# Reshaping a nanobody against a DUF3830 domain-containing protein

The target, a DUF3830 domain-containing protein from Pseudomonadota, or possibly one domain of it: MTRFITVKEEKSALTARFQLLDKEAPRHAEMLWRIAQQGGDHGAIHAMWTGPEISCPVVGDSLPQGAVLDLPPENATSFPDMGEIATVFAPKGTWKGAPDADFFDIGIFYGPGGRMLMPMGWIMGSVCARVVPEDLAALREGCGAIRRNGSCRLTFEATSRN

The starting binder, a 120-residue nanobody: EVQLVESGGGLVQPGGSLTLSCAASGSTDDIFNMAWYRQAPGKKRELVAEINDEGRANYMDSVKGRFTISRDNAKNSVYLQMNSLRAEDTAVYYCAAVDRKRYLRAKFHWGQGTLVTVSS

Backbone model:
Amino acid sequence: MTRFITVKEEKSALTARFQLLDKEAPRHAEMLWRIAQQGGDHGAIHAMWTGPEISCPVVGDSLPQGAVLDLPPENATSFPDMGEIATVFAPKGTWKGAPDADFFDIGIFYGPGGRMLMPMGWIMGSVCARVVPEDLAALREGCGAIRRNGSCRLTFEATSRN
Amino acid sequence: EVQLVESGGGLVQPGGSLTLSCAASGSTDDIFNMAWYRQAPGKKRELVAEINDEGRANYMDSVKGRFTISRDNAKNSVYLQMNSLRAEDTAVYYCAAVDRKRYLRAKFHWGQGTLVTVSS
């Protein structure tokens, strides 16, 4: 069984399918899957430091009920590539100034030169999904439009294939 | 502490090949990523290739198809096979190892560098 999520954004007309990397990043892929199954939309911004990334944090009570909240890095990198979703899980209190809640950031990288260098230093993301090759051009174009707006609302749709 | 020892640099003609090697020792249990960087005179240090503990590799565009990164997790070693070398590949090549600090932070360790010169 192969699992996919479709990332959508209405204003930009973004629609791009990502294959979950269930073998390489099973816990991060499962969290992303459960967020997609939960439905609704999520606020996201174009990143200020990491390069060509749309950052979609899911925080505290917005995380799926009953989800496993022990998500150490899997398939990790500090240099996500074009077409990858790299996710970051940080438990409450991971750094000074952090939200008073657990958080799961969904980082959608749509171009070259992704670098997870934050003001606090280098961090790492878990590469847990990859854009279906046919959708890469749509991903780049849609995220380019989101970049011009600075922020957006994302939806995620879960599907599977035998 | 992590110690990195590079080897394999040297002088080579355009079109030639070299293999760089780097071995990590010390506190290596949390290394998740190993990489090669390079720095030419007057330029920024730039990522050439990286490989994580799952085998995911990434390359800068100018070396794709010419360079291959590989990793032996049992030996904590990383290799860079460089083929079809060009003058613009001339640089000091640095091995890097990245360890995790639990859920978020990444800490980089650097070798001393090995010089690669591509010249007629």
């Amino acid at each position: 069984m192969t699992r996919f999520i479709t990332v959508k954004e209405e204003k930009s007309a973004l629609t791009a399918r990502f294959q979950l990397l269930d073998k390489e990043a099973p816990r991060h892929a499962e969290m992303l899957w459960r967020i997609a199954q939960q439905g609704g939309d999520h606020g996201a911004i174009h990143a200020m430091w990491t390069g060509p990334e749309i950052s979609c944090p899911v925080v505290g009570d917005s995380l799926p009920q009953g989800a496993v909240l022990d998500l150490p890095p899997e398939n990790a990198t500090s240099f996500p590539d074009m077409g990858e979703i790299a996710t970051v899980f940080a438990p409450k209190g991971t750094w000074k100034g952090a939200p008073d809640a657990d958080f799961f950031d969904i980082g959608i990288f749509y171009g070259p030169g992704g670098r997870m260098l934050m003001p606090m230093g280098w961090i790492m993301g878990s590469v847990c999904a990859r854009v279906v090759p046919e959708d890469l051009a749509a991903l780049r174009e849609g995220c380019g439009a989101i970049r011009r707006n600075g922020s957006c609302r994302l939806t995620f749709e879960a599907t599977s294939r035998n | 502490e992590v110690q990195l020892v590079e080897s394999g640099g040297g002088l080579v003609q355009p079109g030639g090949s070299l293999t760089l090697s780097c071995a990590a020792s010390g506190s290596t249990d949390d290394i998740f990523n190993m990489a090669w960087y390079r720095q030419a005179p007057g330029k920024k240090r730039e990522l050439v290739a990286e490989i994580n503990d799952e085998g995911r590799a990434n390359y800068m565009d100018s070396v794709k198809g010419r360079f291959t990164i590989s990793r032996d997790n049992a030996k904590n070693s990383v290799y860079l096979q460089m083929n079809s070398l060009r003058a613009e590949d001339t640089a000091v090549y640095y091995c890097a190892a990245v360890d995790r600090k639990r859920y978020l932070r990444a800490k980089f360790h650097w070798g001393q560098g090995t010089l690669v010169t591509v010249s007629s």

Residues are numbered sequentially along each chain, not by an antibody scheme. All structures and effects on binding here come from computation, not measurement.

The site has a polar side and a greasy side. On the first, the binder's CDR2 meets target Asn75, Thr77 and Glu84, with Phe79 alongside. On the second, CDR3 runs along target Met120, Trp122, Ile123 and Met124 and reaches toward Phe89 and Trp95. CDR1 touches both sides.

## p.Asn52Arg and p.Tyr103Phe

What happens when CDR2 gains an arginine and a CDR3 tyrosine loses its hydroxyl? The mutant is expected to be a much weaker binder than the start, which remains the running best.

Binder Asn52 hydrogen-bonds to target Asn75 and the Ala76 backbone, and binder Tyr103 to target Asp70. The substitutions could disrupt either arrangement, but the mutant cannot be placed reliably, so the cause stays open.

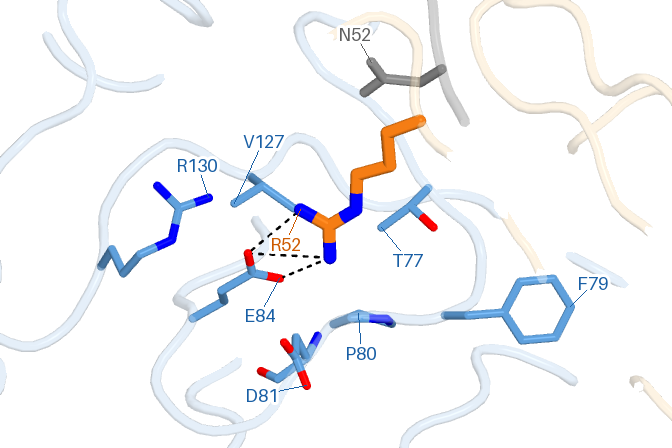
The p.Asn52Arg substitution, with the old side chain gray, the new one orange, and target residues including Thr77, Phe79 and Glu84 blue. Throughout, dashed lines are the polar contacts of just the one model drawn; only those that persist from model to model count as bonds in the text.

## p.Arg100Met and p.Arg105Tyr

How does CDR3 fare with uncharged replacements for these arginines? A much weaker binder is expected, and neither substitution is kept.

Binder Arg100 rests against target Met124, while binder Arg105 lies on target Met120 and hydrogen-bonds to its backbone. Losing that bond may matter, but there is no dependable model of the mutant complex to check.

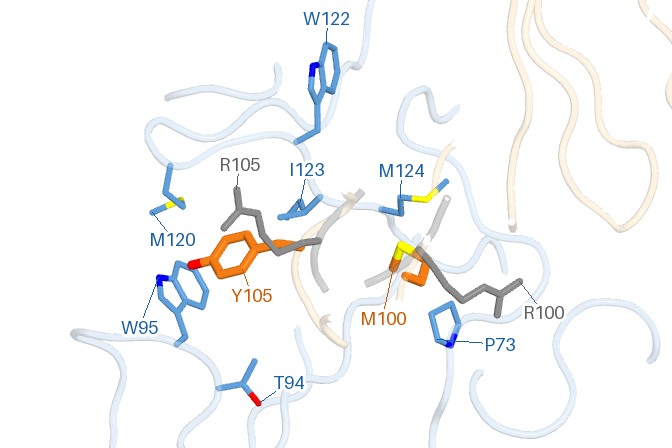
The p.Arg100Met and p.Arg105Tyr substitutions with target Met120, Trp122 and Met124.

## p.Glu54His and p.Arg56Lys

Can histidine and lysine stand in for CDR2's glutamate and arginine? This pair is expected to make a much weaker binder and is dropped.

Binder Glu54 touches target Asn75. Binder Arg56 forms a salt bridge with target Glu84 and hydrogen-bonds to Thr77 and the Phe79 backbone. Lysine keeps the charge but lacks arginine's broad, bond-donating tip. That is only a possible cause, since the substitutions come together and the mutant's placement is uncertain.

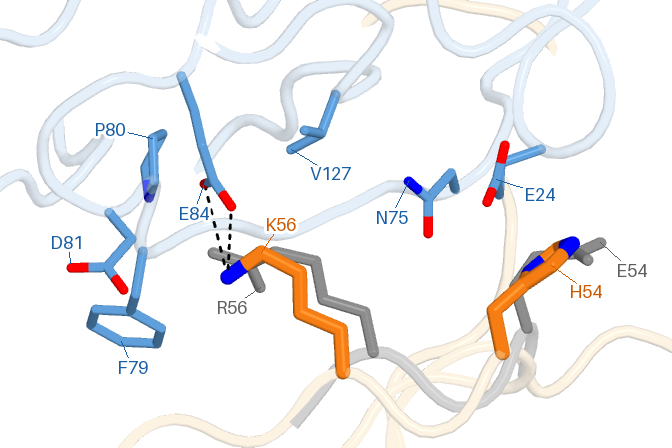
The p.Glu54His and p.Arg56Lys substitutions with target Asn75, Phe79 and Glu84.

## p.Asn58Tyr and p.Leu104Pro

What about a tyrosine in CDR2 together with a proline in CDR3? The result is expected to be a much stronger binder and becomes the running best.

Binder Asn58 only grazes target Phe79 and Asp81, whereas the larger tyrosine settles against both. Binder Pro104 keeps leucine's backbone hydrogen bond to target Met124 and its contacts with Thr94 and Trp95, exchanging Ile123 for Val88. Binder Asn33 and Tyr103 also gain hydrogen bonds to the target backbone. Fuller packing and a stiffer loop may both help, but neither substitution can be credited alone.

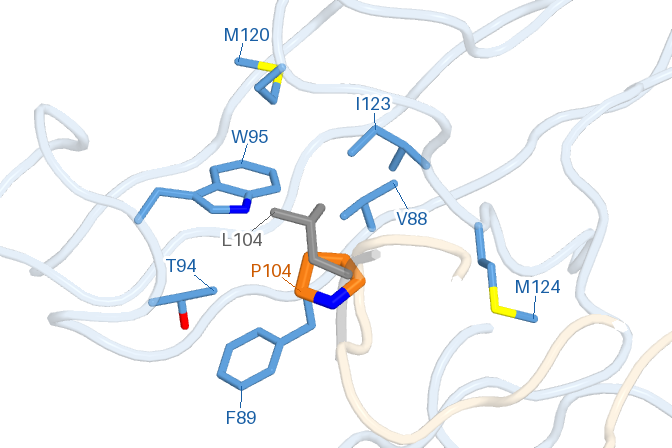
The p.Leu104Pro substitution with target Val88, Thr94, Trp95 and Met124.

## p.Phe32Leu

What follows from trading CDR1's aromatic ring for leucine? The mutant is expected to be a stronger binder, so leucine is carried forward.

Binder Phe32 touches target Pro73, Ala76 and Met124, and leucine retains only Pro73. Binder Asn33 picks up target Met124, while several CDR2 contacts lapse. These contacts do not readily explain the gain.

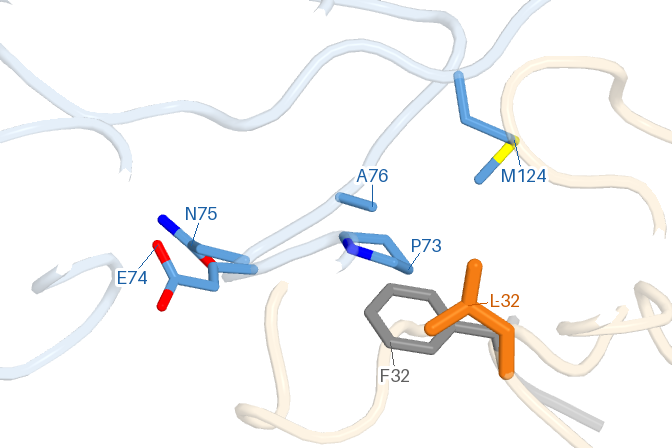
The p.Phe32Leu substitution with target Pro73, Ala76 and Met124.

## p.Arg56Ile and p.Tyr58Ile

Do isoleucines suit the patch around target Phe79? They are expected to give a much weaker binder, leaving the running best unchanged.

Binder Arg56 here pairs with target Asp81 as well as Glu84, and binder Tyr58 leans on target Phe79. An isoleucine side chain can make neither salt bridges nor hydrogen bonds, which plausibly hurts on this acidic patch. No trustworthy pose emerges, and the two effects cannot be separated.

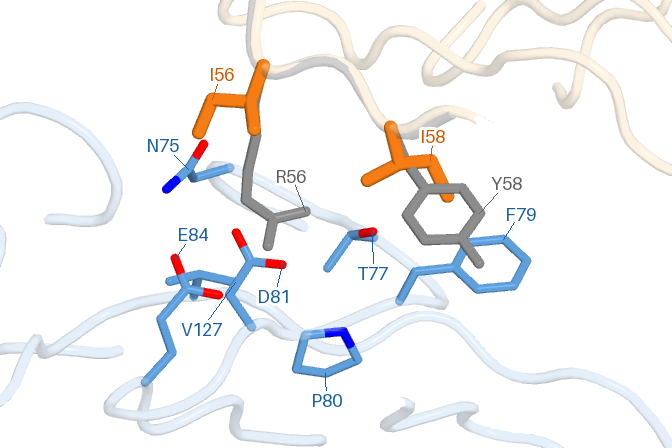
The p.Arg56Ile and p.Tyr58Ile substitutions laid onto the earlier design's pose, with target Thr77, Phe79, Asp81 and Glu84.

## p.Ala106Gly

What does removing a methyl group from CDR3 do? The expectation is a much weaker binder, and alanine stays.

Glycine keeps the backbone hydrogen bond to target Trp122 but loses alanine's packing against Trp122 and Met124. Farther away, binder Arg56 loses its bond to target Thr77. The methyl probably both fills space and steadies the backbone.

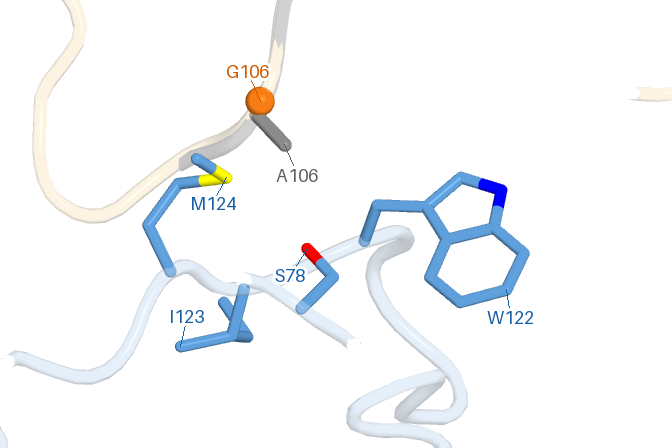
The p.Ala106Gly substitution with target Trp122, Ile123 and Met124.

## p.Ala106Tyr

And if the same position takes a large ring? This too is expected to be a much weaker binder than the running best, and is set aside.

Tyrosine reaches target Pro73, Ile123 and Met124 but gives up alanine's backbone bond and packing with Trp122. Read alongside glycine, this suggests that the position needs a side chain small enough to let the backbones meet.

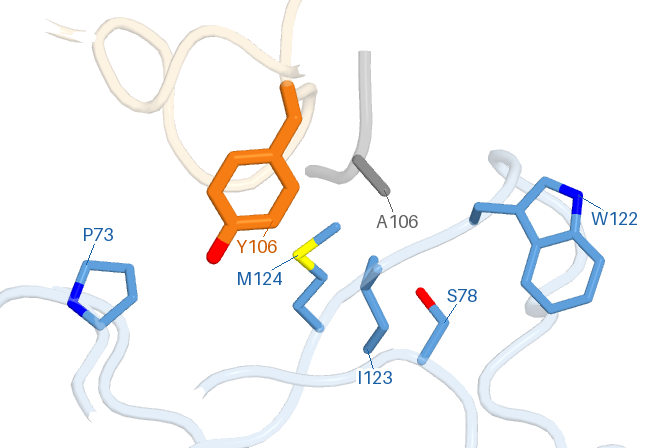
The p.Ala106Tyr substitution with target Pro73, Trp122, Ile123 and Met124.

## p.Asn33Ile

How does a branched hydrocarbon compare with CDR1's amide? With isoleucine, the design is expected to be a stronger binder and takes over as the running best.

Binder Asn33 hydrogen-bonds to the backbone of target Ala76 and touches Met124. Isoleucine forfeits the bond but nestles against target Ala76, Thr77 and Met124. Among other shifts, binder Glu50 regains a hydrogen bond to target Thr77. Nonpolar packing seems worth more here than the amide's bond.

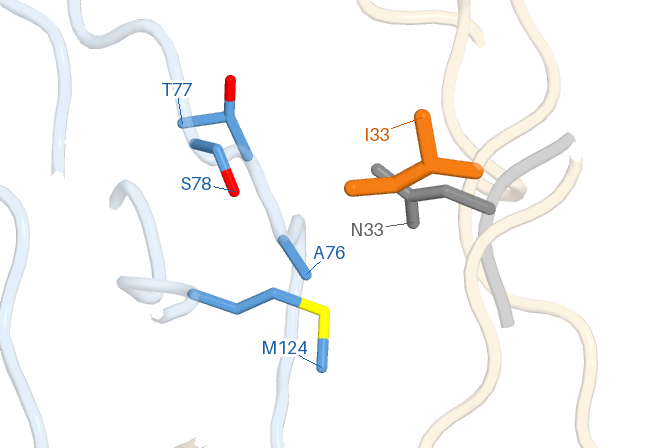
The p.Asn33Ile substitution with target Ala76, Thr77 and Met124.

## p.Leu32His

Would a polar ring suit the position next door? Histidine is expected to yield a weaker binder, so leucine remains.

In the running best, binder Leu32 touches target Pro73 and Met124. Histidine holds only Pro73, and binder Val98 also loses target Met124. Since leucine outdoes both phenylalanine and histidine, this spot may prefer an aliphatic shape to a flat ring.

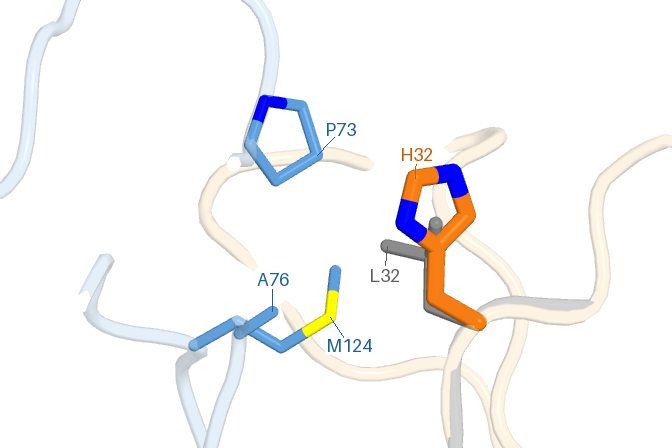
The p.Leu32His substitution with target Pro73, Ala76 and Met124.

## p.Asn52Val and p.Ala106Ile

What if branched hydrocarbons enter CDR2 and CDR3 together? The mutant is expected to be a much weaker binder and goes no further.

Valine cannot reproduce the side-chain hydrogen bonds from binder Asn52 to target Asn75 and Ala76, and isoleucine may crowd the backbone pairing with target Trp122. Both ideas are conjecture, because the mutant has no reliable placement.

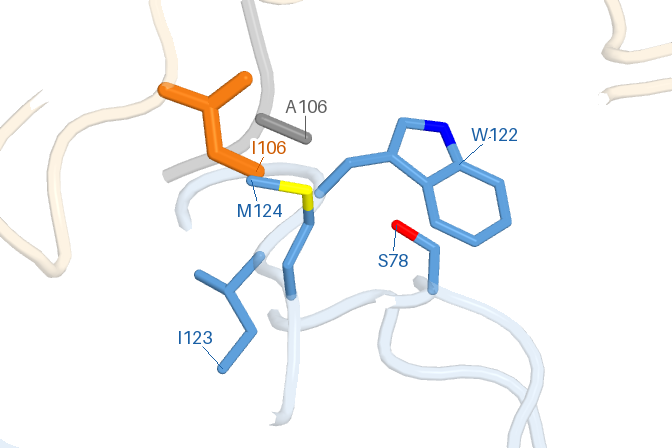
The p.Ala106Ile substitution with target Ser78, Trp122 and Met124.

## p.Glu54Ile

Does the charge on this CDR2 glutamate matter? The mutant is expected to be about as strong a binder as the running best, which is retained.

Isoleucine touches target Glu24 and Asn75, just as glutamate does. The position appears to supply simple contact, with little dependence on charge.

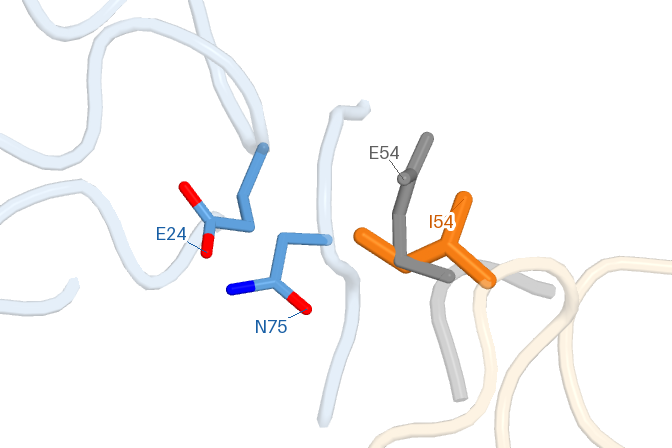
The p.Glu54Ile substitution with target Glu24 and Asn75.

## p.Arg56Lys and p.Tyr58Asp

How does the acidic patch receive a lysine and an aspartate? A much weaker binder is expected, and both are discarded.

Binder Lys56 forms salt bridges with target Asp81 and Glu84 but lacks arginine's hydrogen bonds to Thr77 and the Phe79 backbone. Binder Asp58 loses tyrosine's packing and puts a negative charge beside target Asp81. Lost contacts and repulsion may each contribute.

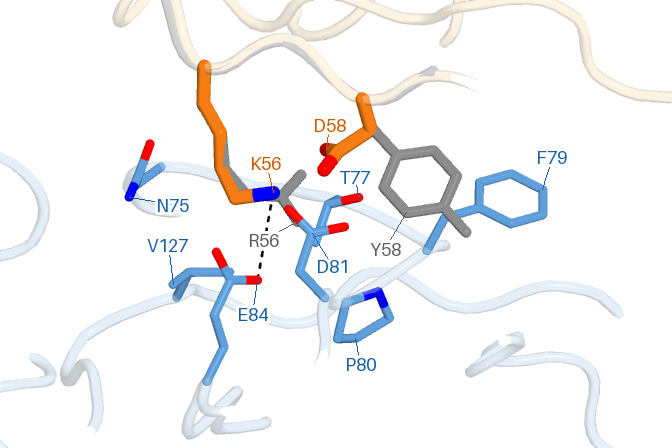
The p.Arg56Lys and p.Tyr58Asp substitutions with target Thr77, Phe79, Asp81 and Glu84.

## p.Asn52Ile

What happens when binder Asn52 changes on its own? Isoleucine is expected to make a much weaker binder, so asparagine is kept.

The mutant's position on the target is uncertain, but this time a single substitution is responsible. The likely loss is the compact amide that bonds to target Asn75 and the Ala76 backbone, a reading that also fits the arginine and valine mutants.

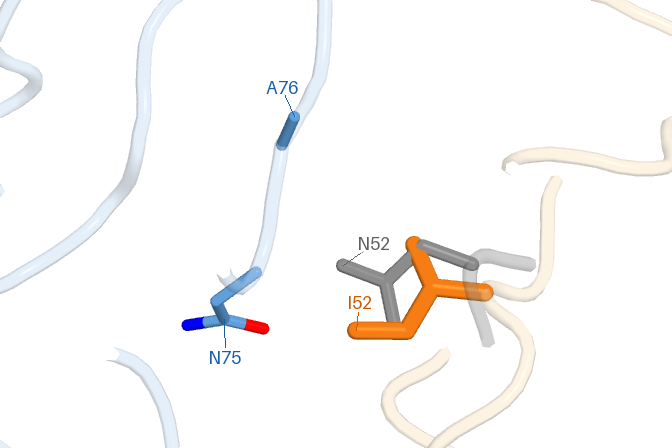
The p.Asn52Ile substitution with target Asn75 and Ala76.

## p.Tyr103Trp

What does a larger aromatic ring do in CDR3? This mutant is expected to be a much weaker binder, and tyrosine stays.

Binder Tyr103 lies against target Pro73 and hydrogen-bonds to the Phe89 backbone. Tryptophan abandons both for target Val88, Ala90, Thr94 and Trp95. Meanwhile binder Ile33 loses target Ala76 and Thr77, and binder Glu50 loses its bond to that threonine. The new packing apparently fails to repay these losses.

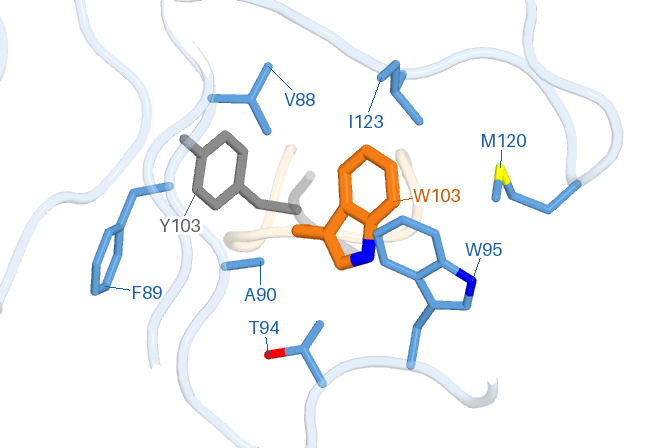
The p.Tyr103Trp substitution with target Val88, Phe89, Ala90, Thr94 and Trp95.

## The design and its target

The overall best carries p.Phe32Leu, p.Asn33Ile, p.Asn58Tyr and p.Leu104Pro, and is expected to be a much stronger binder than the start.

Its sequence: EVQLVESGGGLVQPGGSLTLSCAASGSTDDILIMAWYRQAPGKKRELVAEINDEGRAYYMDSVKGRFTISRDNAKNSVYLQMNSLRAEDTAVYYCAAVDRKRYPRAKFHWGQGTLVTVSS

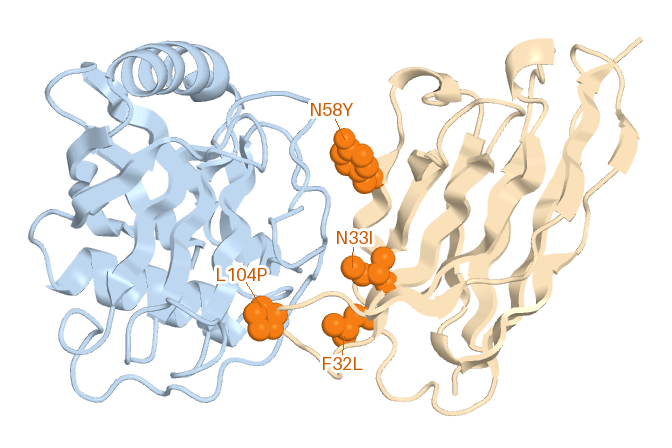
The whole final complex, with the target pale blue, the binder pale orange, and side chains that differ from the start as orange spheres.

On the polar side, the predictions favor binder Asn52 for its hydrogen bonds to target Asn75 and Ala76. They also favor binder Arg56 and Tyr58 around target Phe79 and the neighboring acids, although that evidence comes from paired substitutions. Binder position 54 accepts glutamate or isoleucine.

Around target Met124, they favor aliphatic side chains at binder positions 32 and 33, and a CDR3 that pairs with the target's backbone through Pro104 and a small Ala106. Binder Tyr103 adds a bond to the backbone of target Phe89.

The predictions argue against a hydrocarbon at binder position 52, histidine at 32, tryptophan at 103, and either glycine or bulk at 106. More tentatively, they discourage replacing binder Arg56, removing binder Arg100 and Arg105 together, or placing an acid beside target Asp81.